Scientist: The target is the ricin B lectin domain-containing protein from Agaricus bisporus.

Its sequence is MAQARKIPLDLPGTRILNGANWANNSATENLATNSGTLIIFDQSTPGQDADRWLIHNYLDGYKIFNMGSNNWASVSRGNTVLGVPEFDGQTCKWAIEYSGNGEEFWIRVPREGGGGAVWTIRPASDQGPTTVFLDLLKETDPNQRIKFVV

The starting minibinder is MPLSPENRERIARLERFLPKLRRILRRLRRDSDDDSSSSSSSELIREYARMVDIVRRSLRALQ

Computed backbone of the complex, before any changes:
Amino acid sequence: MAQARKIPLDLPGTRILNGANWANNSATENLATNSGTLIIFDQSTPGQDADRWLIHNYLDGYKIFNMGSNNWASVSRGNTVLGVPEFDGQTCKWAIEYSGNGEEFWIRVPREGGGGAVWTIRPASDQGPTTVFLDLLKETDPNQRIKFVV
Amino acid sequence: MPLSPENRERIARLERFLPKLRRILRRLRRDSDDDSSSSSSSELIREYARMVDIVRRSLRALQ
């Protein structure tokens, strides 16, 4: 049987990793913006279950829900990905594709025919914490590689 | 059935998460009654109900 890498569908409490860091989303006002709450990749757990996600089928894609904040991962202004409190099928639906390498995936904005922008983790800097942007797929970019760990 | 420390943490997490989902689902159902023509409300209700079911099954499997 050909081995498709399993996405941990319907397995509450999944961590979403990039390198040694994992996604968290907290309702703290320090991370709030006009469009939603920052999704931070680091090694913290800033609130109970802020690093735990439920990934579930939605139509021909997936929805990504944070168990701590009750926010959905959403496309937002400025090619960013934020946690939002209200689900919207146009901004909160994701494609998840196996990268062909190890247990790594890309999380992509769905587009007819493929080719949507992917989650790209910007490294932390003196301008702020590691956050999530949307950029064109670059197959060699480690900042676009995602692992799911239950 | 033996419970590892990891599974005890998963159970505790799911037991905290389930009432949060139920509160959201109850609110959506109440709001849908006030706006009975909204098909997007029905879809959201189904999605949250599905998540409640997933959590319940996961709790059963862990215990």

All structures and effects on binding here are computed predictions, with no experimental confirmation.

What happens in the first round, with binder Val55 to Thr?

Colleague: Predicted binding is much stronger, and Thr55 is carried forward. Both side chains only graze target Pro12, so the local contacts don't explain the gain. Elsewhere, binder Glu43 and Glu47 now meet target Phe87, and binder Leu44 meets target Trp72, suggesting that the second helix sits more snugly.

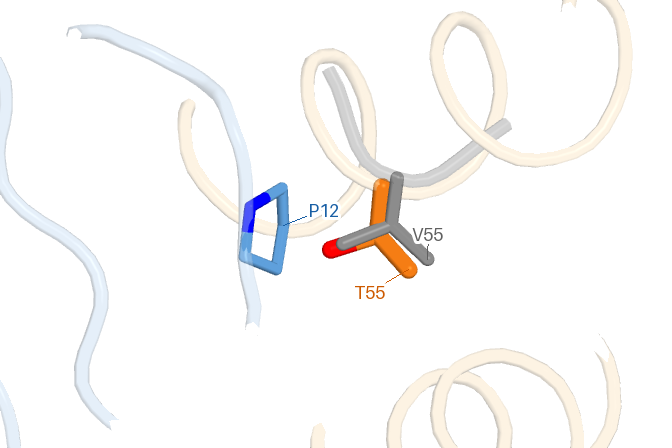
Binder Val55 to Thr beside target Pro12, with the old side chain gray, the new one orange and target residues blue. In every panel, a dashed line is a polar contact in that particular model; a bond that most other predictions lack is treated as absent in the text.

Scientist: What about Arg13 to Phe, in the binder's first helix?

Colleague: It greatly underperforms the best design so far in silico. Arginine lies against target Asp49, Arg52 and Met67, while the phenylalanine variant cannot be placed reliably. A positive charge may suit Asp49 despite the nearby Arg52.

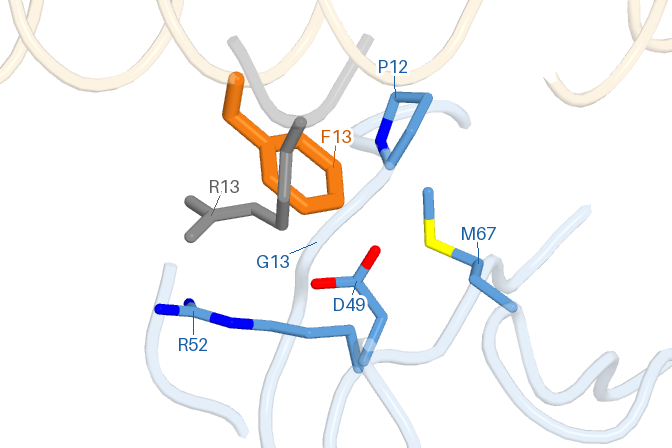
Binder Arg13 to Phe, with target Asp49, Arg52 and Met67.

Scientist: And binder Arg13 to Gln?

Colleague: Predicted binding is much weaker. Glutamine only brushes target Gly13, Asp49 and Arg52, and no longer reaches Met67. New hydrogen bonds elsewhere don't compensate. Polarity alone seems a poor substitute for arginine's length and charge.

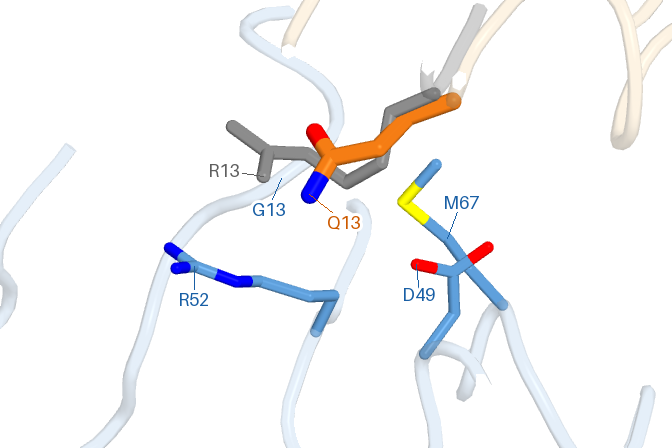
Binder Arg13 to Gln, with target Gly13, Asp49, Arg52 and Met67.

Scientist: How does binder Phe17 to Tyr fare?

Colleague: The modelled interface deteriorates sharply. Phenylalanine rests on target Phe65 and Met67 from the first helix. An added hydroxyl could be costly to bury against those nonpolar side chains, but the variant has no dependable placement to confirm that.

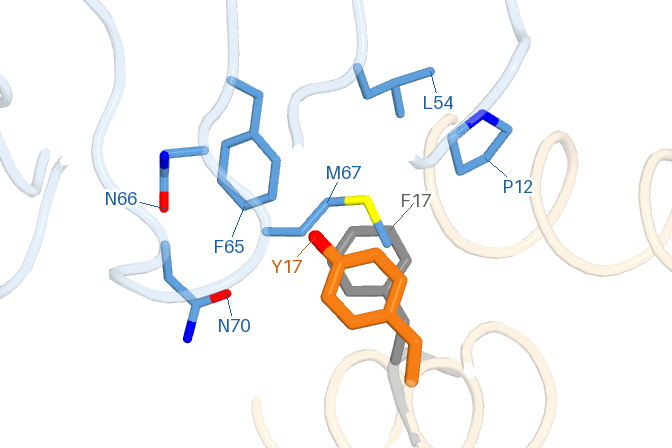
Binder Phe17 to Tyr, with target residues including Phe65 and Met67.

Scientist: In the binder's second helix, what does Arg50 to Tyr do?

Colleague: Predicted binding is weaker. Arginine hydrogen-bonds to the backbone of target Asn57, whereas tyrosine bonds to target Asp10 and leans on His56. Meanwhile, binder Ile54 loses His56, and binder Ser58 loses its hydrogen bond to the Asp10 backbone. The ring may gain its contacts at its neighbours' expense.

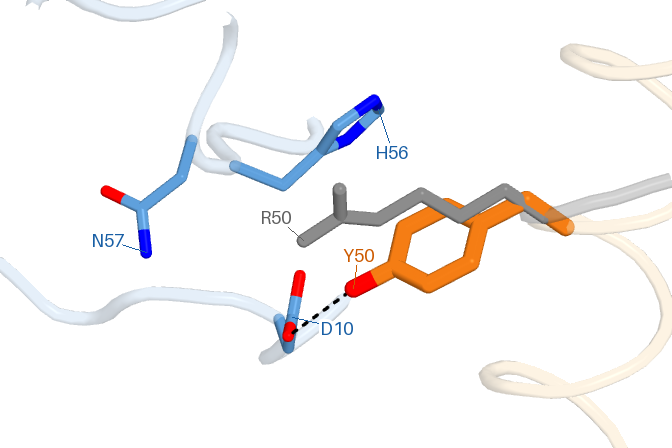
Binder Arg50 to Tyr, with target Asp10, His56 and Asn57.

Scientist: What comes of binder Leu14 to Ala?

Colleague: Predicted binding is about the same, so Leu14 stays. This first-helix leucine touches target Pro12, while alanine makes no lasting contact. Binder Lys20 also loses its hydrogen bond to the backbone of target Gly68. Neither interaction appears decisive here.

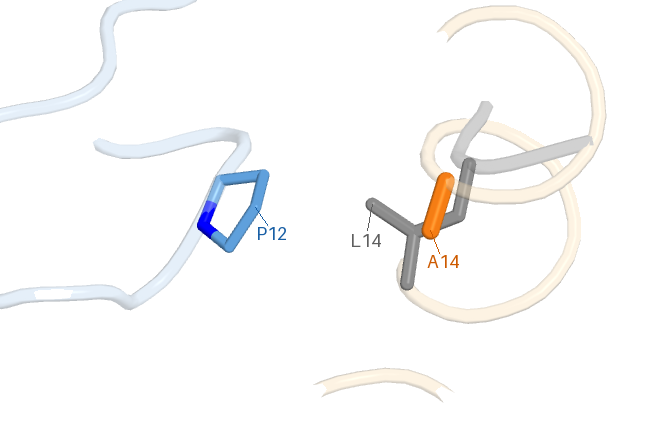
Binder Leu14 to Ala, with target Pro12.

Scientist: And Ile54 to Val, in the binder's second helix?

Colleague: The two perform similarly in silico, and Ile54 is retained. Valine keeps target Asp10 and His56 and trades Pro12 for target Leu54, although binder Leu44 leaves target Trp72. Either branched nonpolar side chain seems able to cover this patch.

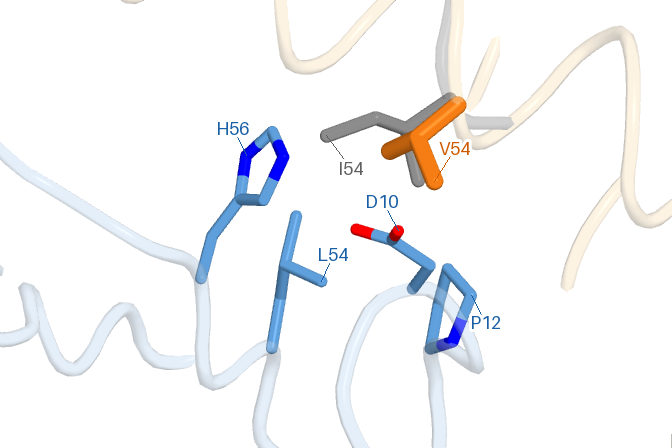
Binder Ile54 to Val, with target Asp10, Pro12, Leu54 and His56.

Scientist: How does the round with binder Arg13 to His go?

Colleague: It underperforms by a wide margin in silico. Histidine hydrogen-bonds to target Asp49 and stays against Arg52, but loses Met67. The binder's Leu44 and Ser58 also lose interactions. Being shorter and mostly neutral, histidine probably cannot fill arginine's role, even with that hydrogen bond.

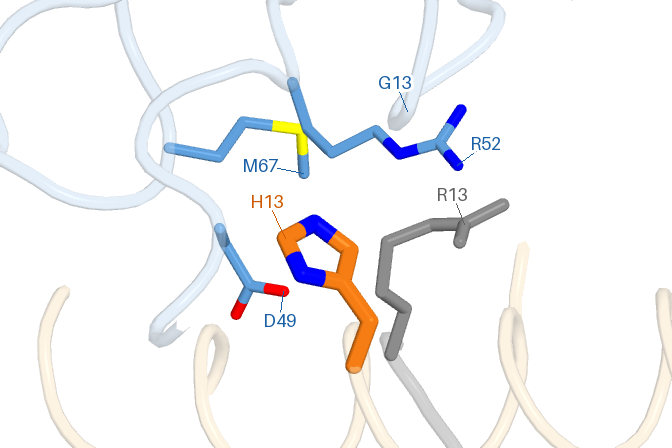
Binder Arg13 to His, with target Asp49, Arg52 and Met67.

Scientist: What about binder Ser58 to Leu?

Colleague: Predicted binding is far weaker. Late in the second helix, serine hydrogen-bonds to the backbone of target Asp10. Leucine has no hydroxyl and settles against target Pro12 instead. Binder Glu47 loses target Phe87, and binder Ile54 loses target His56, so the extra bulk may shift the helix.

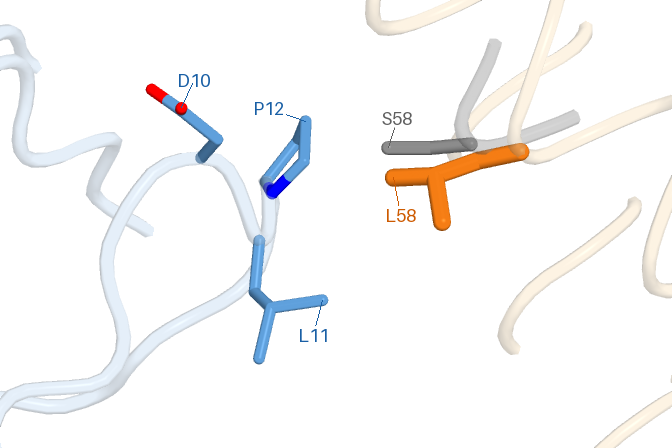
Binder Ser58 to Leu, with target Asp10, Leu11 and Pro12.

Scientist: What follows from binder Phe17 to Ile?

Colleague: The modelled interface deteriorates greatly. Isoleucine keeps target Met67 but loses Phe65, and binder Lys20 loses its hydrogen bond to the Met67 backbone. Together with the tyrosine result, this suggests that the site favors an aromatic ring without a polar tip.

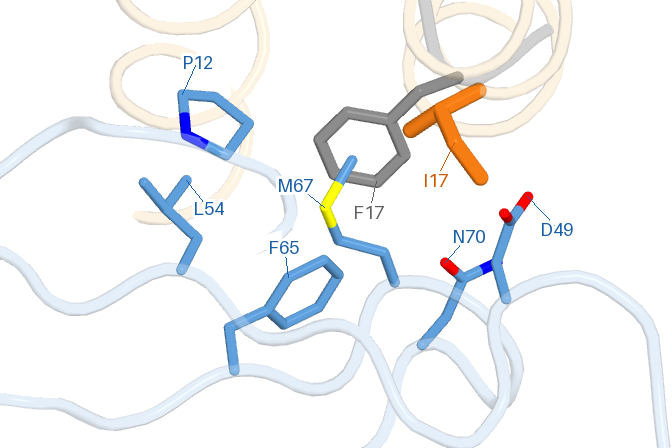
Binder Phe17 to Ile, with target residues including Phe65 and Met67.

Scientist: And Tyr48 to Phe, in the binder's second helix?

Colleague: Predicted binding is much weaker. Both rings contact target Phe65 and Trp72, so their own contacts offer no explanation. However, binder Glu43 and Glu47 lose target Phe87, and binder Leu44 loses Trp72. The hydroxyl may indirectly help position this stretch of helix.

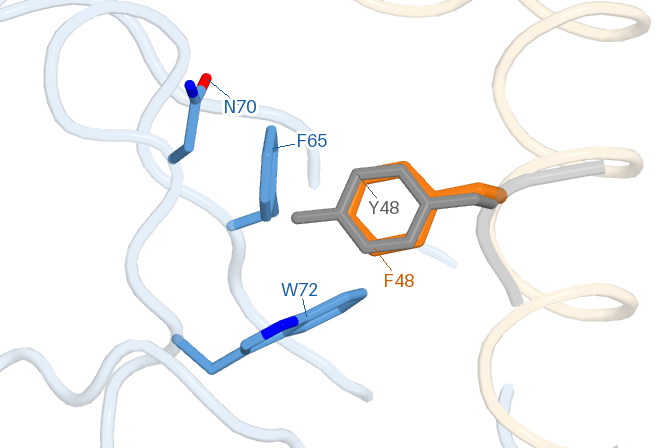
Binder Tyr48 to Phe, with target Phe65, Asn70 and Trp72.

Scientist: Next door, what does binder Glu47 to Lys do?

Colleague: It underperforms heavily in silico. Glutamate forms a salt bridge with target Lys63 and touches target Phe87. Lysine would presumably turn that attraction into repulsion, though the variant's position is too uncertain to assign contacts.

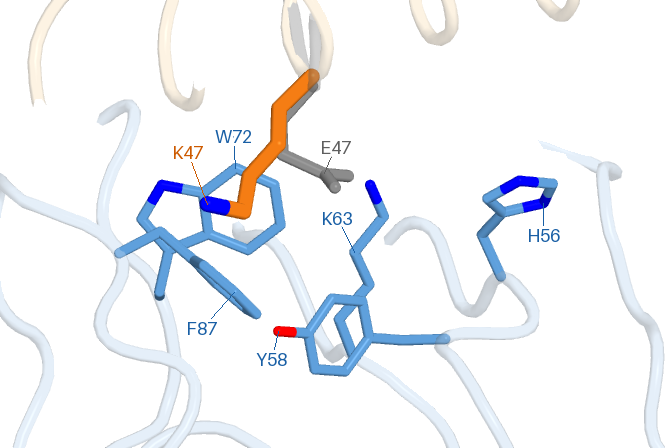
Binder Glu47 to Lys, with target residues including Lys63 and Phe87.

Scientist: How about binder Met51 to Ile?

Colleague: The modelled interface improves, and Ile51 joins Thr55 in the best design so far. From the middle of the second helix, methionine reaches target Leu54, Phe65 and Trp72. Isoleucine keeps only Leu54 and Phe65, and binder Tyr48 also loses Phe65. The lost contacts don't explain a gain, but a less flexible side chain may cost less to hold still on this hydrophobic patch.

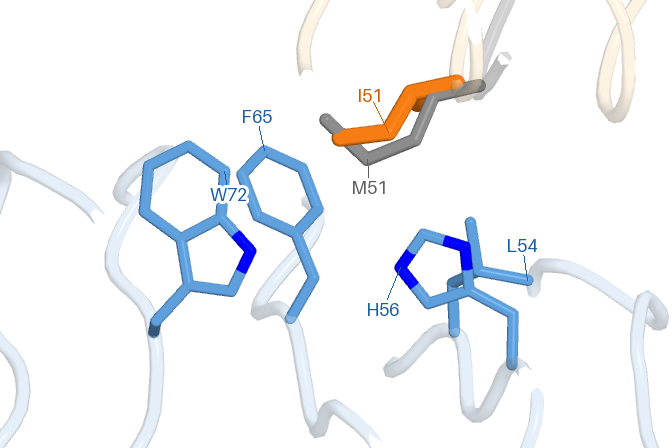
Binder Met51 to Ile, with target Leu54, Phe65 and Trp72.

Scientist: What happens with Lys20 to Tyr, in the binder's first helix?

Colleague: Predicted binding becomes much weaker. Lysine hydrogen-bonds to the backbone of target Met67 and Gly68, while tyrosine bonds to target Asn70 instead. Binder Leu44 and Tyr48 lose target Trp72, although binder Ile51 gains it. An amine on a flexible chain probably suits the loop's backbone carbonyls better than a rigid ring does.

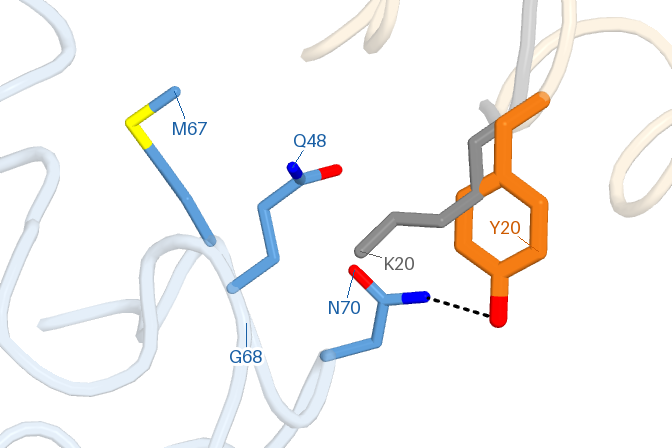
Binder Lys20 to Tyr, with target Met67, Gly68 and Asn70.

Scientist: And Leu44 to Arg, in the binder's second helix?

Colleague: The modelled interface deteriorates markedly. Leucine lies against target Trp72 and Glu86. Arginine makes a salt bridge with Glu86 but gives up Trp72, and binder Arg13 loses both its salt bridge with target Asp49 and its contact with target Met67. The new charge pair apparently cannot repay those losses.

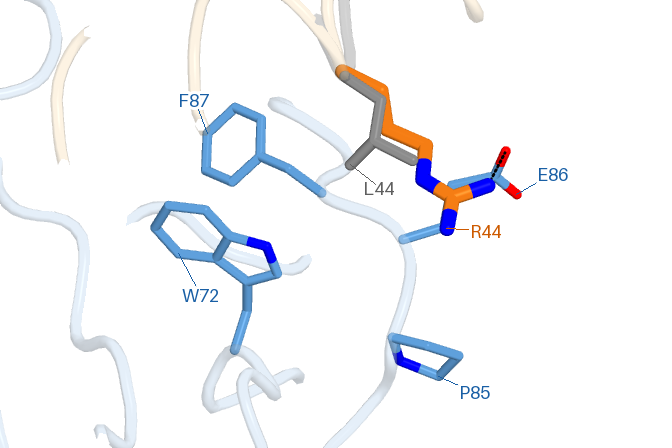
Binder Leu44 to Arg, with target Trp72, Glu86 and Phe87.

Scientist: What is the result of binder Arg50 to Glu?

Colleague: It outperforms the best design so far in silico, so Glu50 is kept. Before this replacement, arginine sits near the similarly charged target Lys63. Glutamate forms a salt bridge with that lysine and rests against target His56. Turning repulsion into attraction plausibly explains the gain, even though binder Glu43 loses target Phe87 and binder Glu47 fits less closely against Lys63.

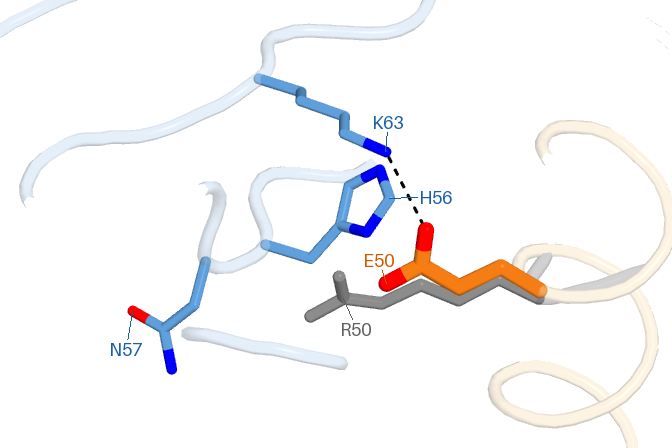
Binder Arg50 to Glu, with target His56, Asn57 and Lys63.

Scientist: With Ile51 and Glu50 in place, how does binder Arg13 to Phe fare?

Colleague: Predicted binding is weaker, and Arg13 stays. This time the ring lies against target Pro12, Gly13, Asp49, Arg52 and Met67. It cannot form arginine's salt bridge with Asp49, however, and binder Phe17 loses target Phe65. Broader contact seems not to make up for those interactions.

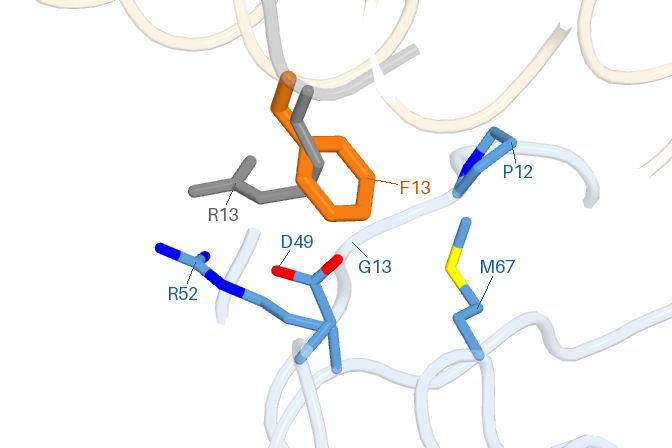
Binder Arg13 to Phe, with target Pro12, Gly13, Asp49, Arg52 and Met67.

Scientist: Which design is best overall?

Colleague: The one combining Val55 to Thr, Met51 to Ile and Arg50 to Glu. Its predicted binding is much stronger than the starting design's, and its interface is modelled with confidence.

Its sequence is MPLSPENRERIARLERFLPKLRRILRRLRRDSDDDSSSSSSSELIREYAEIVDITRRSLRALQ

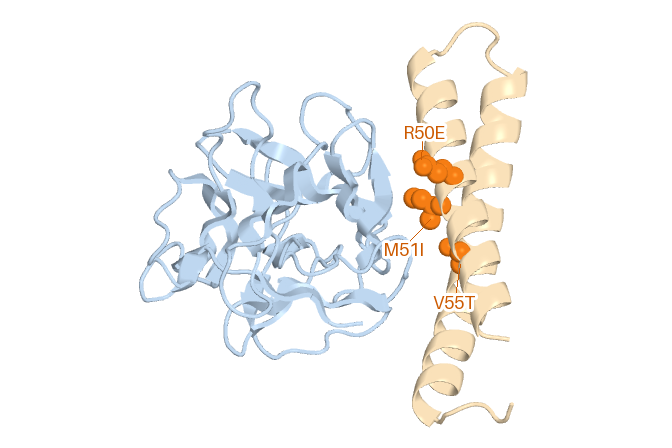
The whole final complex, with the target pale blue, the binder pale orange and the side chains that differ from the start as orange spheres.

Scientist: So what does this target want from a binder?

Colleague: On the binder's first helix, the predictions favor a long, positive Arg13 beside target Asp49, a nonpolar aromatic Phe17 against target Phe65 and Met67, and Lys20 donating hydrogen bonds to the target's backbone at Met67 and Gly68.

On the second helix, they favor acidic Glu47 and Glu50 facing target Lys63, Leu44 and Tyr48 against target Trp72, and branched, hydrophobic Ile51 on target Leu54 and Phe65. Small polar residues suit binder positions 55 and 58, although Ser58 ends up touching target Pro12 without its earlier hydrogen bond. Binder position 14 tolerates alanine, and position 54 tolerates valine.

The predictions argue against positive charge near target Lys63, leucine at binder position 58, adding a hydroxyl to binder Phe17 or removing one from binder Tyr48. They also discourage gaining a hydrogen bond or salt bridge at the expense of the packing around target Trp72.